User: The target is an FCP1 homology domain-containing protein from Flavobacteriaceae, with the sequence: MHKTVQNIILGRNKLCLLDLDHTLIYGSYAPTEKTELLFEHSQYLKVYKRPFVEEFIDFLNHFYTHIIVYTTAKKDYANRICNDLGIHALKILTRQDCKQKNNTYYKMFKSEWAKTYNSIHIVDDSPNVWLDTEYYDKQITFVVPKEFRGEADDMELLKLKELIKNIQILSKKVRLHSLLLHGIIP

The starting nanobody, numbered sequentially along its chain, is: QVQLVESGGGLVQAGDSLRLSCAASGRTLSDYNMAWFRQAPGKEREFVAAIYAYRDRTYYADSVRGRFTISKDNAKNTVNLRMNSLKSEDTAIYYCAARDGRIITGNFRASDYLYWGQGTQVTVSS

The two are predicted to dock like this:
């Protein structure tokens, strides 16, 4: 039985759409209140990791069937962060995958995700940058941390981990409907 | 952690209006998504209306859309339900409920709400 089919039957076909900046890390050109440095991108840009980010990423890697990173950051920057944090991403979508309007980058929800996964969590401090989500409000849950700006006493990722654990499994009716759509049962 | 107390229920006639209030204590409403549920005798609790911490976005059950208005008063730390054009079918115990404001979803299952008030009775006579 294909992993996707098995996960639907067991209620485990979960997708995480994961943001980077202000959610997991903070890139700063100025010295401020500090948490632990992840890396120096340049002599002018330092990237700080949110407290408990390693525990949070380990949780995400085990809790979800797949993680897709979707960021407005440039590709090399995003790839470095994902590698250094150990994010097991199925795909990394970056600035070139965003829609730009009026100097703002928007993230485009894909209808194929709603067809493939029975539970979709968008972990992002900025839910209003997501487009094309309105038809899927029963399948999408936004998980919205407070914006991270380098505070060393930030506890937000521990709170998010507990909240995600407590999001209810899709009802029997919704799970059965997904099985019918995928042709698993008549 | 947050304590919720409803008020404003009573006996009214069909077509009347009523305003329910839910006072929160212990925590500010800015950290919570607030909702009203109702339960008629012999039925499960059903979603009525919600107001989110995120930009005060509101949602309504189809049965009350256009008749009921949910609003929030941050200064008084209350959430309110203005109910217009009441029908006998609106007769129920009305409950105020809260869940963590970090969660935004179109699913309004009672089991997703952690904190509940004791309820206030609304009776609509025909």
């Amino acid at each position: 039985m294909h992993k996707t089919v098995q996960n639907i039957i067991l209620g485990r076909n979960k997708l995480c759409l994961l943001d980077l900046d202000h959610t997991l890390i903070y890139g700063s050109y100025a010295p401020t209140e500090k948490t632990e440095l992840l890396f120096e991108h340049s002599q002018y840009l330092k990237v700080y990791k949110r407290p408990f980010v390693e525990e949070f990423i380990d949780f995400l890697n085990h809790f979800y069937t797949h993680i897709i990173v979707y960021t407005t950051a440039k590709k090399d920057y995003a790839n470095r962060i994902c590698n250094d944090l150990g994010i097991h991403a199925l795909k990394i979508l970056t600035r070139q995958d965003c829609k730009q309007k009026n100097n703002t980058y928007y993230k485009m929800f894909k209808s194929e995700w709603a067809k493939t996964y029975n539970s979709i969590h968008i972990v992002d401090d900025s839910p209003n940058v997501w487009l094309d989500t309105e038809y899927y409000d029963k399948q999408i849950t936004f998980v919205v941390p407070k914006e991270f700006r380098g505070e060393a006493d930030d506890m937000e990722l521990l709170k998010l981990k507990e909240l995600i654990k407590n999001i209810q499994i899709l009802s029997k009716k919704v799970r059965l409907h997904s099985l019918l759509l995928h042709g698993i049962i008549p | 952690q947050v304590q919720l107390v409803e008020s404003g229920g009573g006996l009214v006639q069909a077509g009347d209006s009523l305003r329910l209030s839910c006072a929160a204590s212990g925590r500010t409403l800015s950290d919570y998504n607030m909702a009203w549920f109702r339960q008629a005798p012999g039925k499960e609790r059903e979603f009525v209306a919600a107001i989110y911490a995120y930009r005060d976005r509101t949602y309504y059950a189809d049965s009350v859309r256009g008749r009921f208005t949910i609003s929030k008063d941050n200064a008084k730390n209350t959430v309110n339900l203005r109910m217009n054009s009441l029908k006998s079918e609106d007769t129920a115990i009305y409950y105020c409920a809260a869940r963590d404001g970090r969660i935004i979803t179109g699913n309004f299952r009672a089991s997703d709400y952690l904190y509940w008030g004791q309820g206030t009775q609304v009776t609509v006579s025909s």

Expert: Every structure and outcome here comes from computational prediction, not from measurement.

User: The first round is R102T/T105V in the binder's CDR3. R102 forms a salt bridge with target E156, shares a backbone hydrogen bond with V144 and packs against V144, K159 and L163. T105 only grazes target D137, I140 and T141. What does the pair do to affinity?

Expert: It sharply reduces predicted affinity, so the starting design remains the reference. No reliable bound structure emerges. Threonine lacks arginine's reach and charge, a plausible cause, though T105V may contribute.

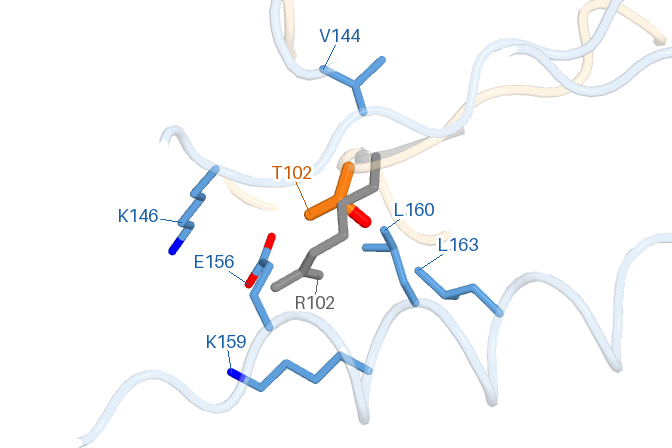
R102T, with the variant overlaid on the earlier pose, shows the old side chain in gray, the new in orange and target residues, including V144 and E156, in blue. Throughout, dashed lines are the polar contacts of just the one model drawn; a bond that most other predictions lack is treated as absent in the text.

User: Next is R102S/G106L, changing that same arginine and a glycine whose backbone hydrogen-bonds to target D137 and K138. Is this a tighter or a looser binder?

Expert: Far looser, by prediction, and the reference stands. Again the binder cannot be placed with confidence. Both rounds remove R102, which hints that its salt bridge and long side chain help anchor the loop.

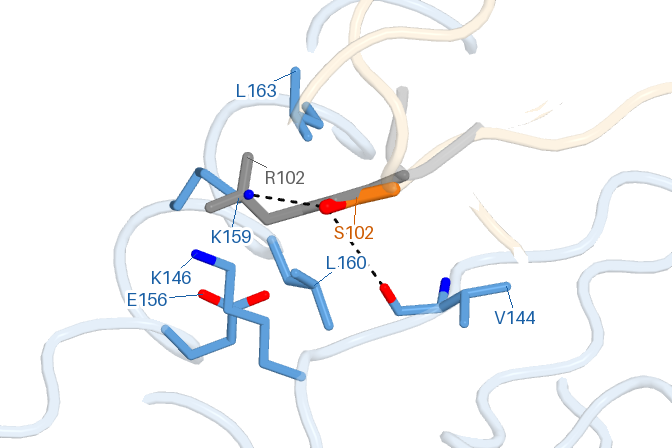
R102S is shown with target V144, E156, K159 and L163.

User: In CDR3, N107 rests against target K138 and hydrogen-bonds to its backbone, while D112 has no stable contact. Does N107R/D112E help or harm binding?

Expert: It helps predicted binding and becomes the reference. R107 keeps both K138 contacts and adds a hydrogen bond to target T141, while E112 just reaches target L170. Binder I104 also gains target P127. Longer side chains may bridge gaps here, but neither mutation is tested alone.

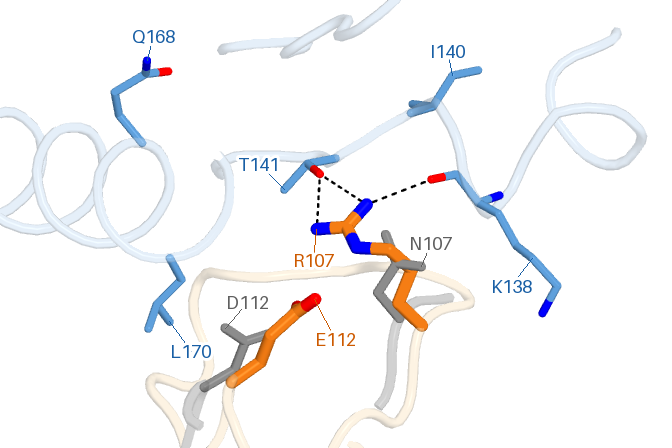
N107R and D112E appear with target K138, T141 and L170.

User: Y52 in CDR2 has no lasting target contact, and S111 in CDR3 brushes target L170. Would you keep Y52I/S111E or drop it?

Expert: Keep it as the new reference; computed binding improves. I52 also stays clear of the target, while E111 packs against V174 on a target helix. Glutamate's longer carbon stem may supply useful packing, although I52 could act indirectly.

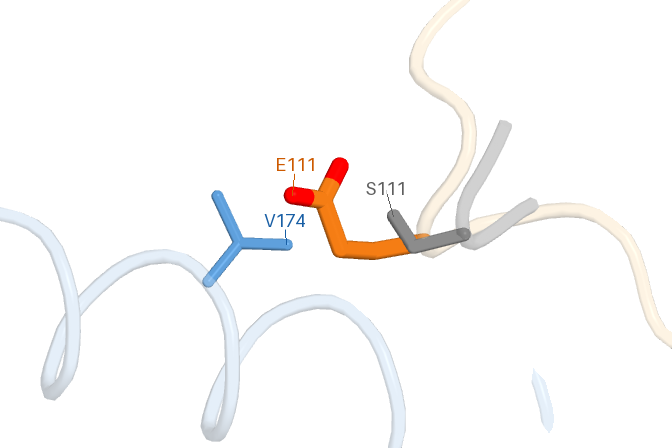
S111E is drawn beside target V174.

User: Y54 in CDR2 lies against target P127, and L114 in CDR3 against target L170. How does Y54H/L114A affect affinity?

Expert: Predicted affinity falls, so neither mutation carries forward. H54 retains P127 and hydrogen-bonds to target N128, but A114 loses L170. The smaller side chains may give up more hydrophobic packing than the new bond repays.

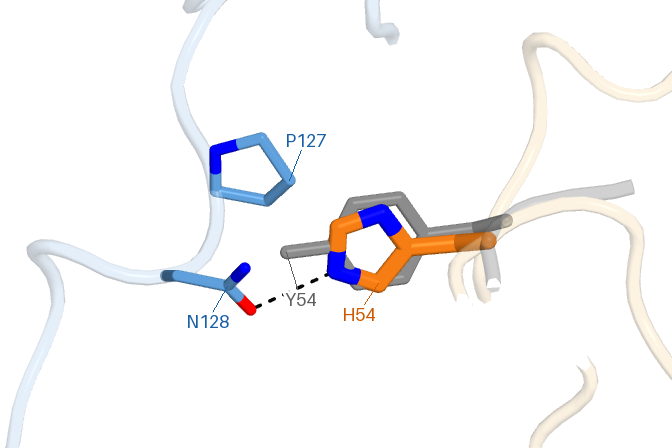
Y54H is shown with target P127 and N128.

User: Then comes D100E/L114Y, where CDR3's D100 packs against target L163 and L114 against target L170. Tighter or looser than the reference?

Expert: Much looser in the prediction, so it is discarded. E100 still meets L163, but Y114 only skims target N166 and L170. Binder R102 loses its packing with target V144 and K159, while gaining some with E156. The larger residues may nudge CDR3 out of position.

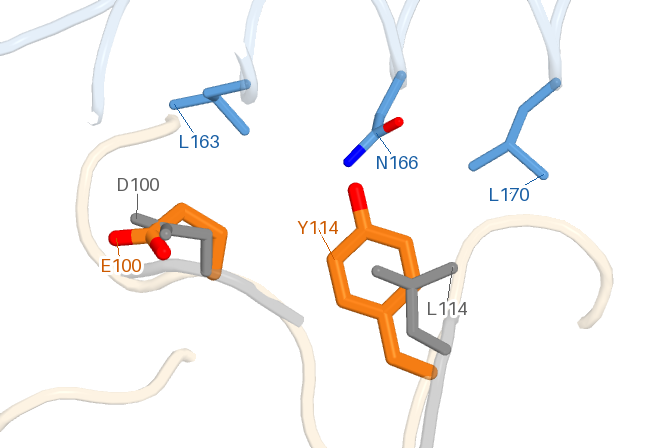
L114Y and D100E appear with target L163, N166 and L170.

User: G106 shares a backbone hydrogen bond with target D137, and E111 packs against target V174. Tell me plainly whether G106L/E111S helps or harms.

Expert: It harms modelled binding, and the reference is unchanged. L106 trades the hydrogen bond for packing against D137, and S111 loses V174. Binder I104 also stops packing against target P127 and F142. Shortening position 111 could be costly, but this pair cannot separate the effects.

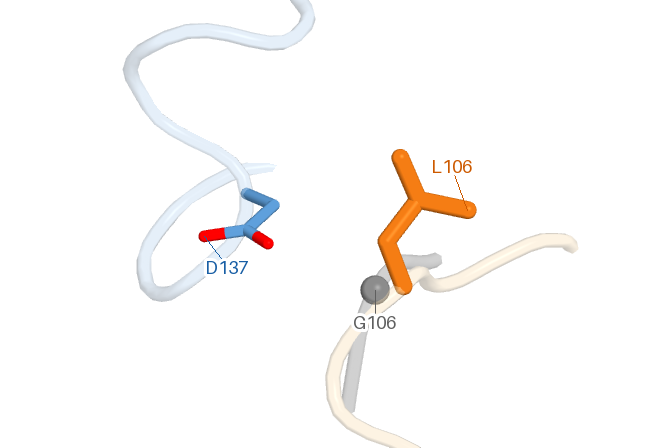
G106L is drawn beside target D137.

User: R102S/G106L returns, now on the current reference, where R102 contacts target V144, E156, K159 and L163, and G106 bonds to target D137. Keep or drop?

Expert: Drop it; predicted binding suffers, though this time a bound structure emerges. S102 hydrogen-bonds to V144 and K159, and L106 packs against D137. Binder D100 gains a salt bridge with K159, but these contacts apparently cannot replace arginine's E156 salt bridge and L163 packing.

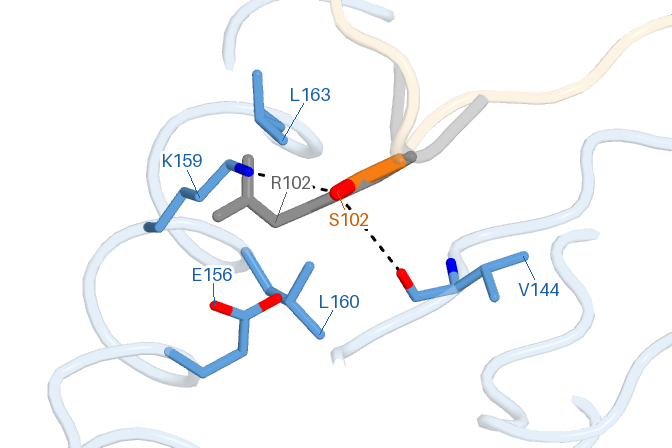
R102S is shown with target V144, E156, K159 and L163.

User: T105 sits at the fringe of target D137, I140 and T141, and G106 has its backbone bond to D137. What does T105A/G106L do to affinity?

Expert: It raises predicted affinity and becomes the reference. A105 lightly touches I140 and T141, L106 packs against D137, and binder Y54 gains packing and a hydrogen bond with target N128. Those L106 and Y54 contacts also arise with G106L/E111S, so they cannot explain the gain alone. Perhaps alanine lets the loop accommodate leucine, with E111 and R102 still in place.

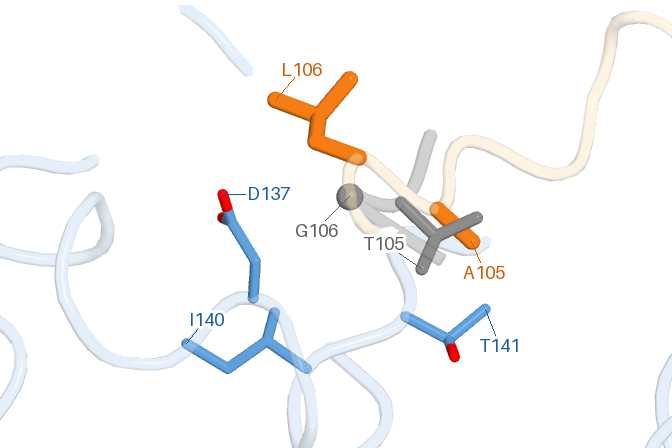
T105A and G106L appear with target D137, I140 and T141.

User: R55 in CDR2 packs against target N128, and E112 now against target L170. Is R55Y/E112N tighter or looser?

Expert: It is predicted to be far looser, so the reference stays. Y55 touches both target P127 and N128, but N112 loses steady contact. Asparagine may be too short for L170, as the original aspartate seems to be, and losing arginine's charge could also matter.

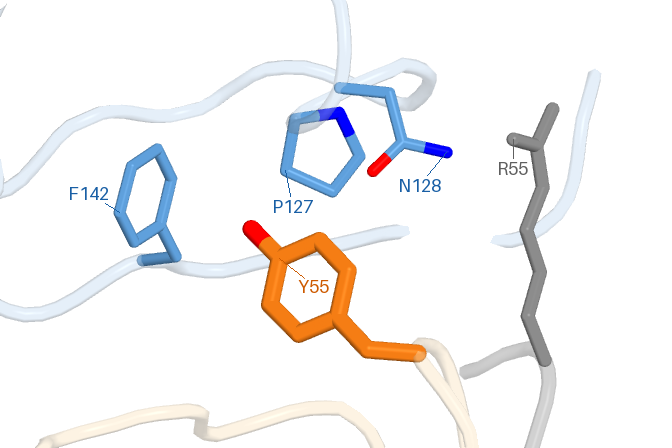
R55Y is shown with target P127, N128 and F142.

User: In CDR3, R109 grazes target K138, and A110 makes no consistent contact. Does R109G/A110P help or harm?

Expert: It harms computed binding and is set aside. Neither new residue engages the target, yet binder Y54 loses target N128 and binder E112 loses target L170, even as I104 regains packing. Flexible glycine beside rigid proline may reshape the loop.

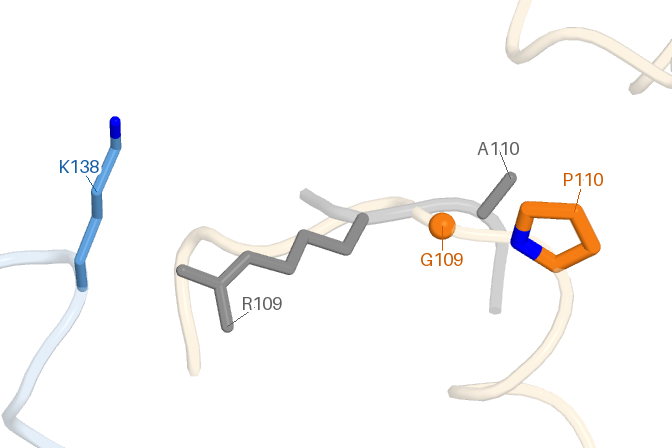
R109G and A110P are drawn with target K138.

User: Y54 contacts target P127 and N128, while R102 pairs with target E156 and packs along V144, L160 and L163. Would you keep Y54W/R102E?

Expert: Drop it; predicted binding suffers badly. No trustworthy complex forms, so there are no new contacts to read. Glutamate would put a negative charge near E156, likely turning attraction into repulsion, and tryptophan's bulk may add to the problem.

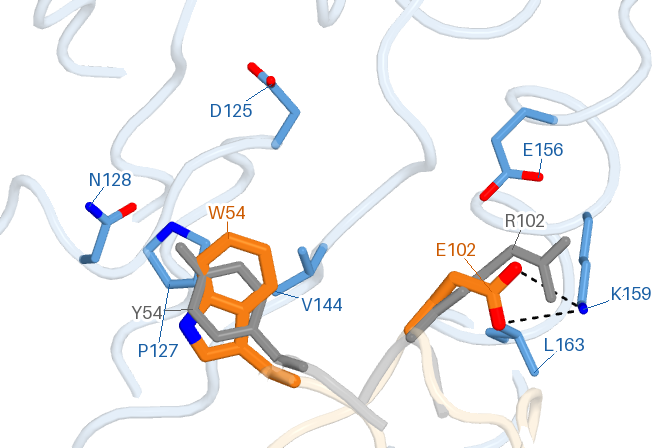
R102E and Y54W appear with target P127, N128, V144 and E156.

User: I103 in CDR3 nestles against target V143, L163 and I167, and A105 lightly meets target I140 and T141. What happens to affinity with I103L/A105I?

Expert: Predicted affinity drops steeply, and the reference holds. L103 keeps all three partners and I105 packs against T141, while binder E112 loses target L170. The contacts do little to explain so large a fall; the altered branching and added bulk might strain the loop.

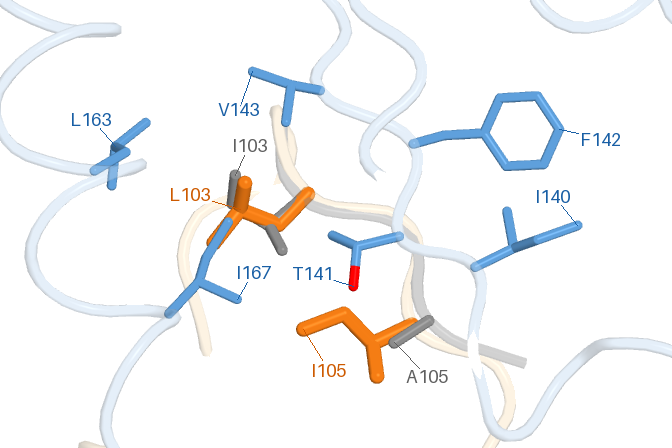
I103L and A105I are shown with target T141, V143, L163 and I167.

User: Y54 packs against target P127 and N128 and hydrogen-bonds to the latter, while L106 leans on target D137. Is Y54L/L106P tighter or looser?

Expert: Far looser, as modelled, so it is not adopted. L54 packs against target P127 and F142 but loses N128, and P106 still touches D137. Leucine lacks tyrosine's ring and hydroxyl, and proline restricts the backbone; either could be responsible.

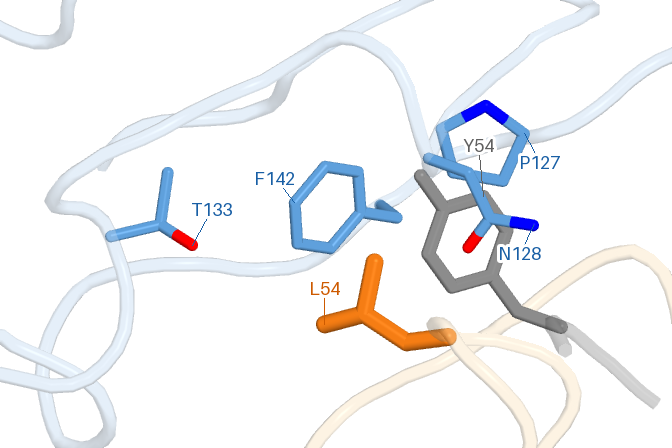
Y54L, with the earlier binder overlaid on the new pose, appears with target P127, N128 and F142.

User: With Y54 still on target P127 and N128, and E112 on target L170, does Y54D/E112L help or harm?

Expert: It greatly harms predicted binding and is dropped. L112 packs against both L170 and V174, but D54 loses the target altogether. Short, charged aspartate is a poor substitute for a ring against proline, making it the likelier cause.

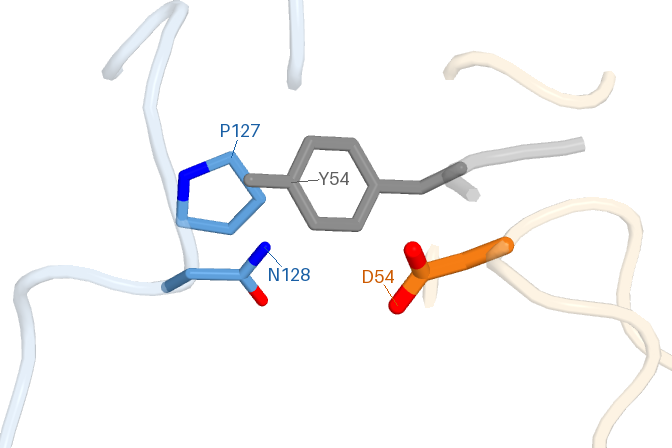
Y54D is drawn with target P127 and N128.

User: Which design is best overall?

Expert: The reference carrying Y52I/T105A/G106L/N107R/S111E/D112E, which has a confidently modelled interface and is predicted to bind far better than the start: QVQLVESGGGLVQAGDSLRLSCAASGRTLSDYNMAWFRQAPGKEREFVAAIIAYRDRTYYADSVRGRFTISKDNAKNTVNLRMNSLKSEDTAIYYCAARDGRIIALRFRAEEYLYWGQGTQVTVSS

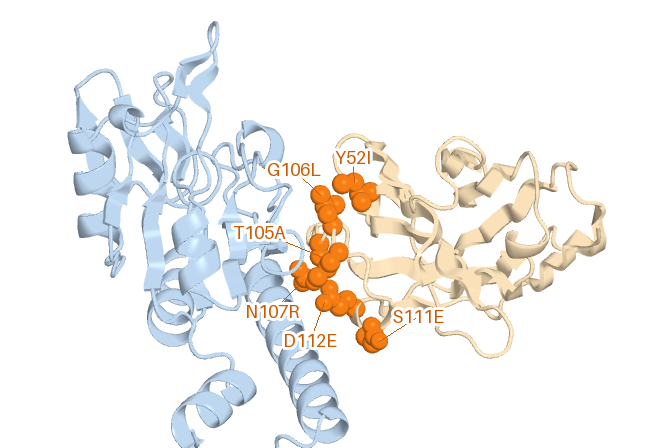
The final complex shows the target in pale blue, the binder in pale orange and the side chains that differ from the start as orange spheres.

User: What does this target want from a binder?

Expert: The predictions favor a CDR3 that runs along the target's strand, with backbone hydrogen bonds from binder R102 to target V144 and from I104 to target F142. Position 102 suits a long, positive side chain that reaches target E156, and isoleucine at 103 fits the hydrophobic patch of target V143, L163 and I167.

Further along, they favor small A105 beside L106, R107 bonding to target T141, and glutamates at 111 and 112, long enough to reach the helix bearing target L170 and V174. In CDR2, Y54 and R55 cover target P127 and N128.

Variants that shorten or reverse the charge of R102, replace Y54 or L114, or put proline at 106 or 110 all fare worse in prediction. Because the mutations come in pairs, each single-position preference remains an inference.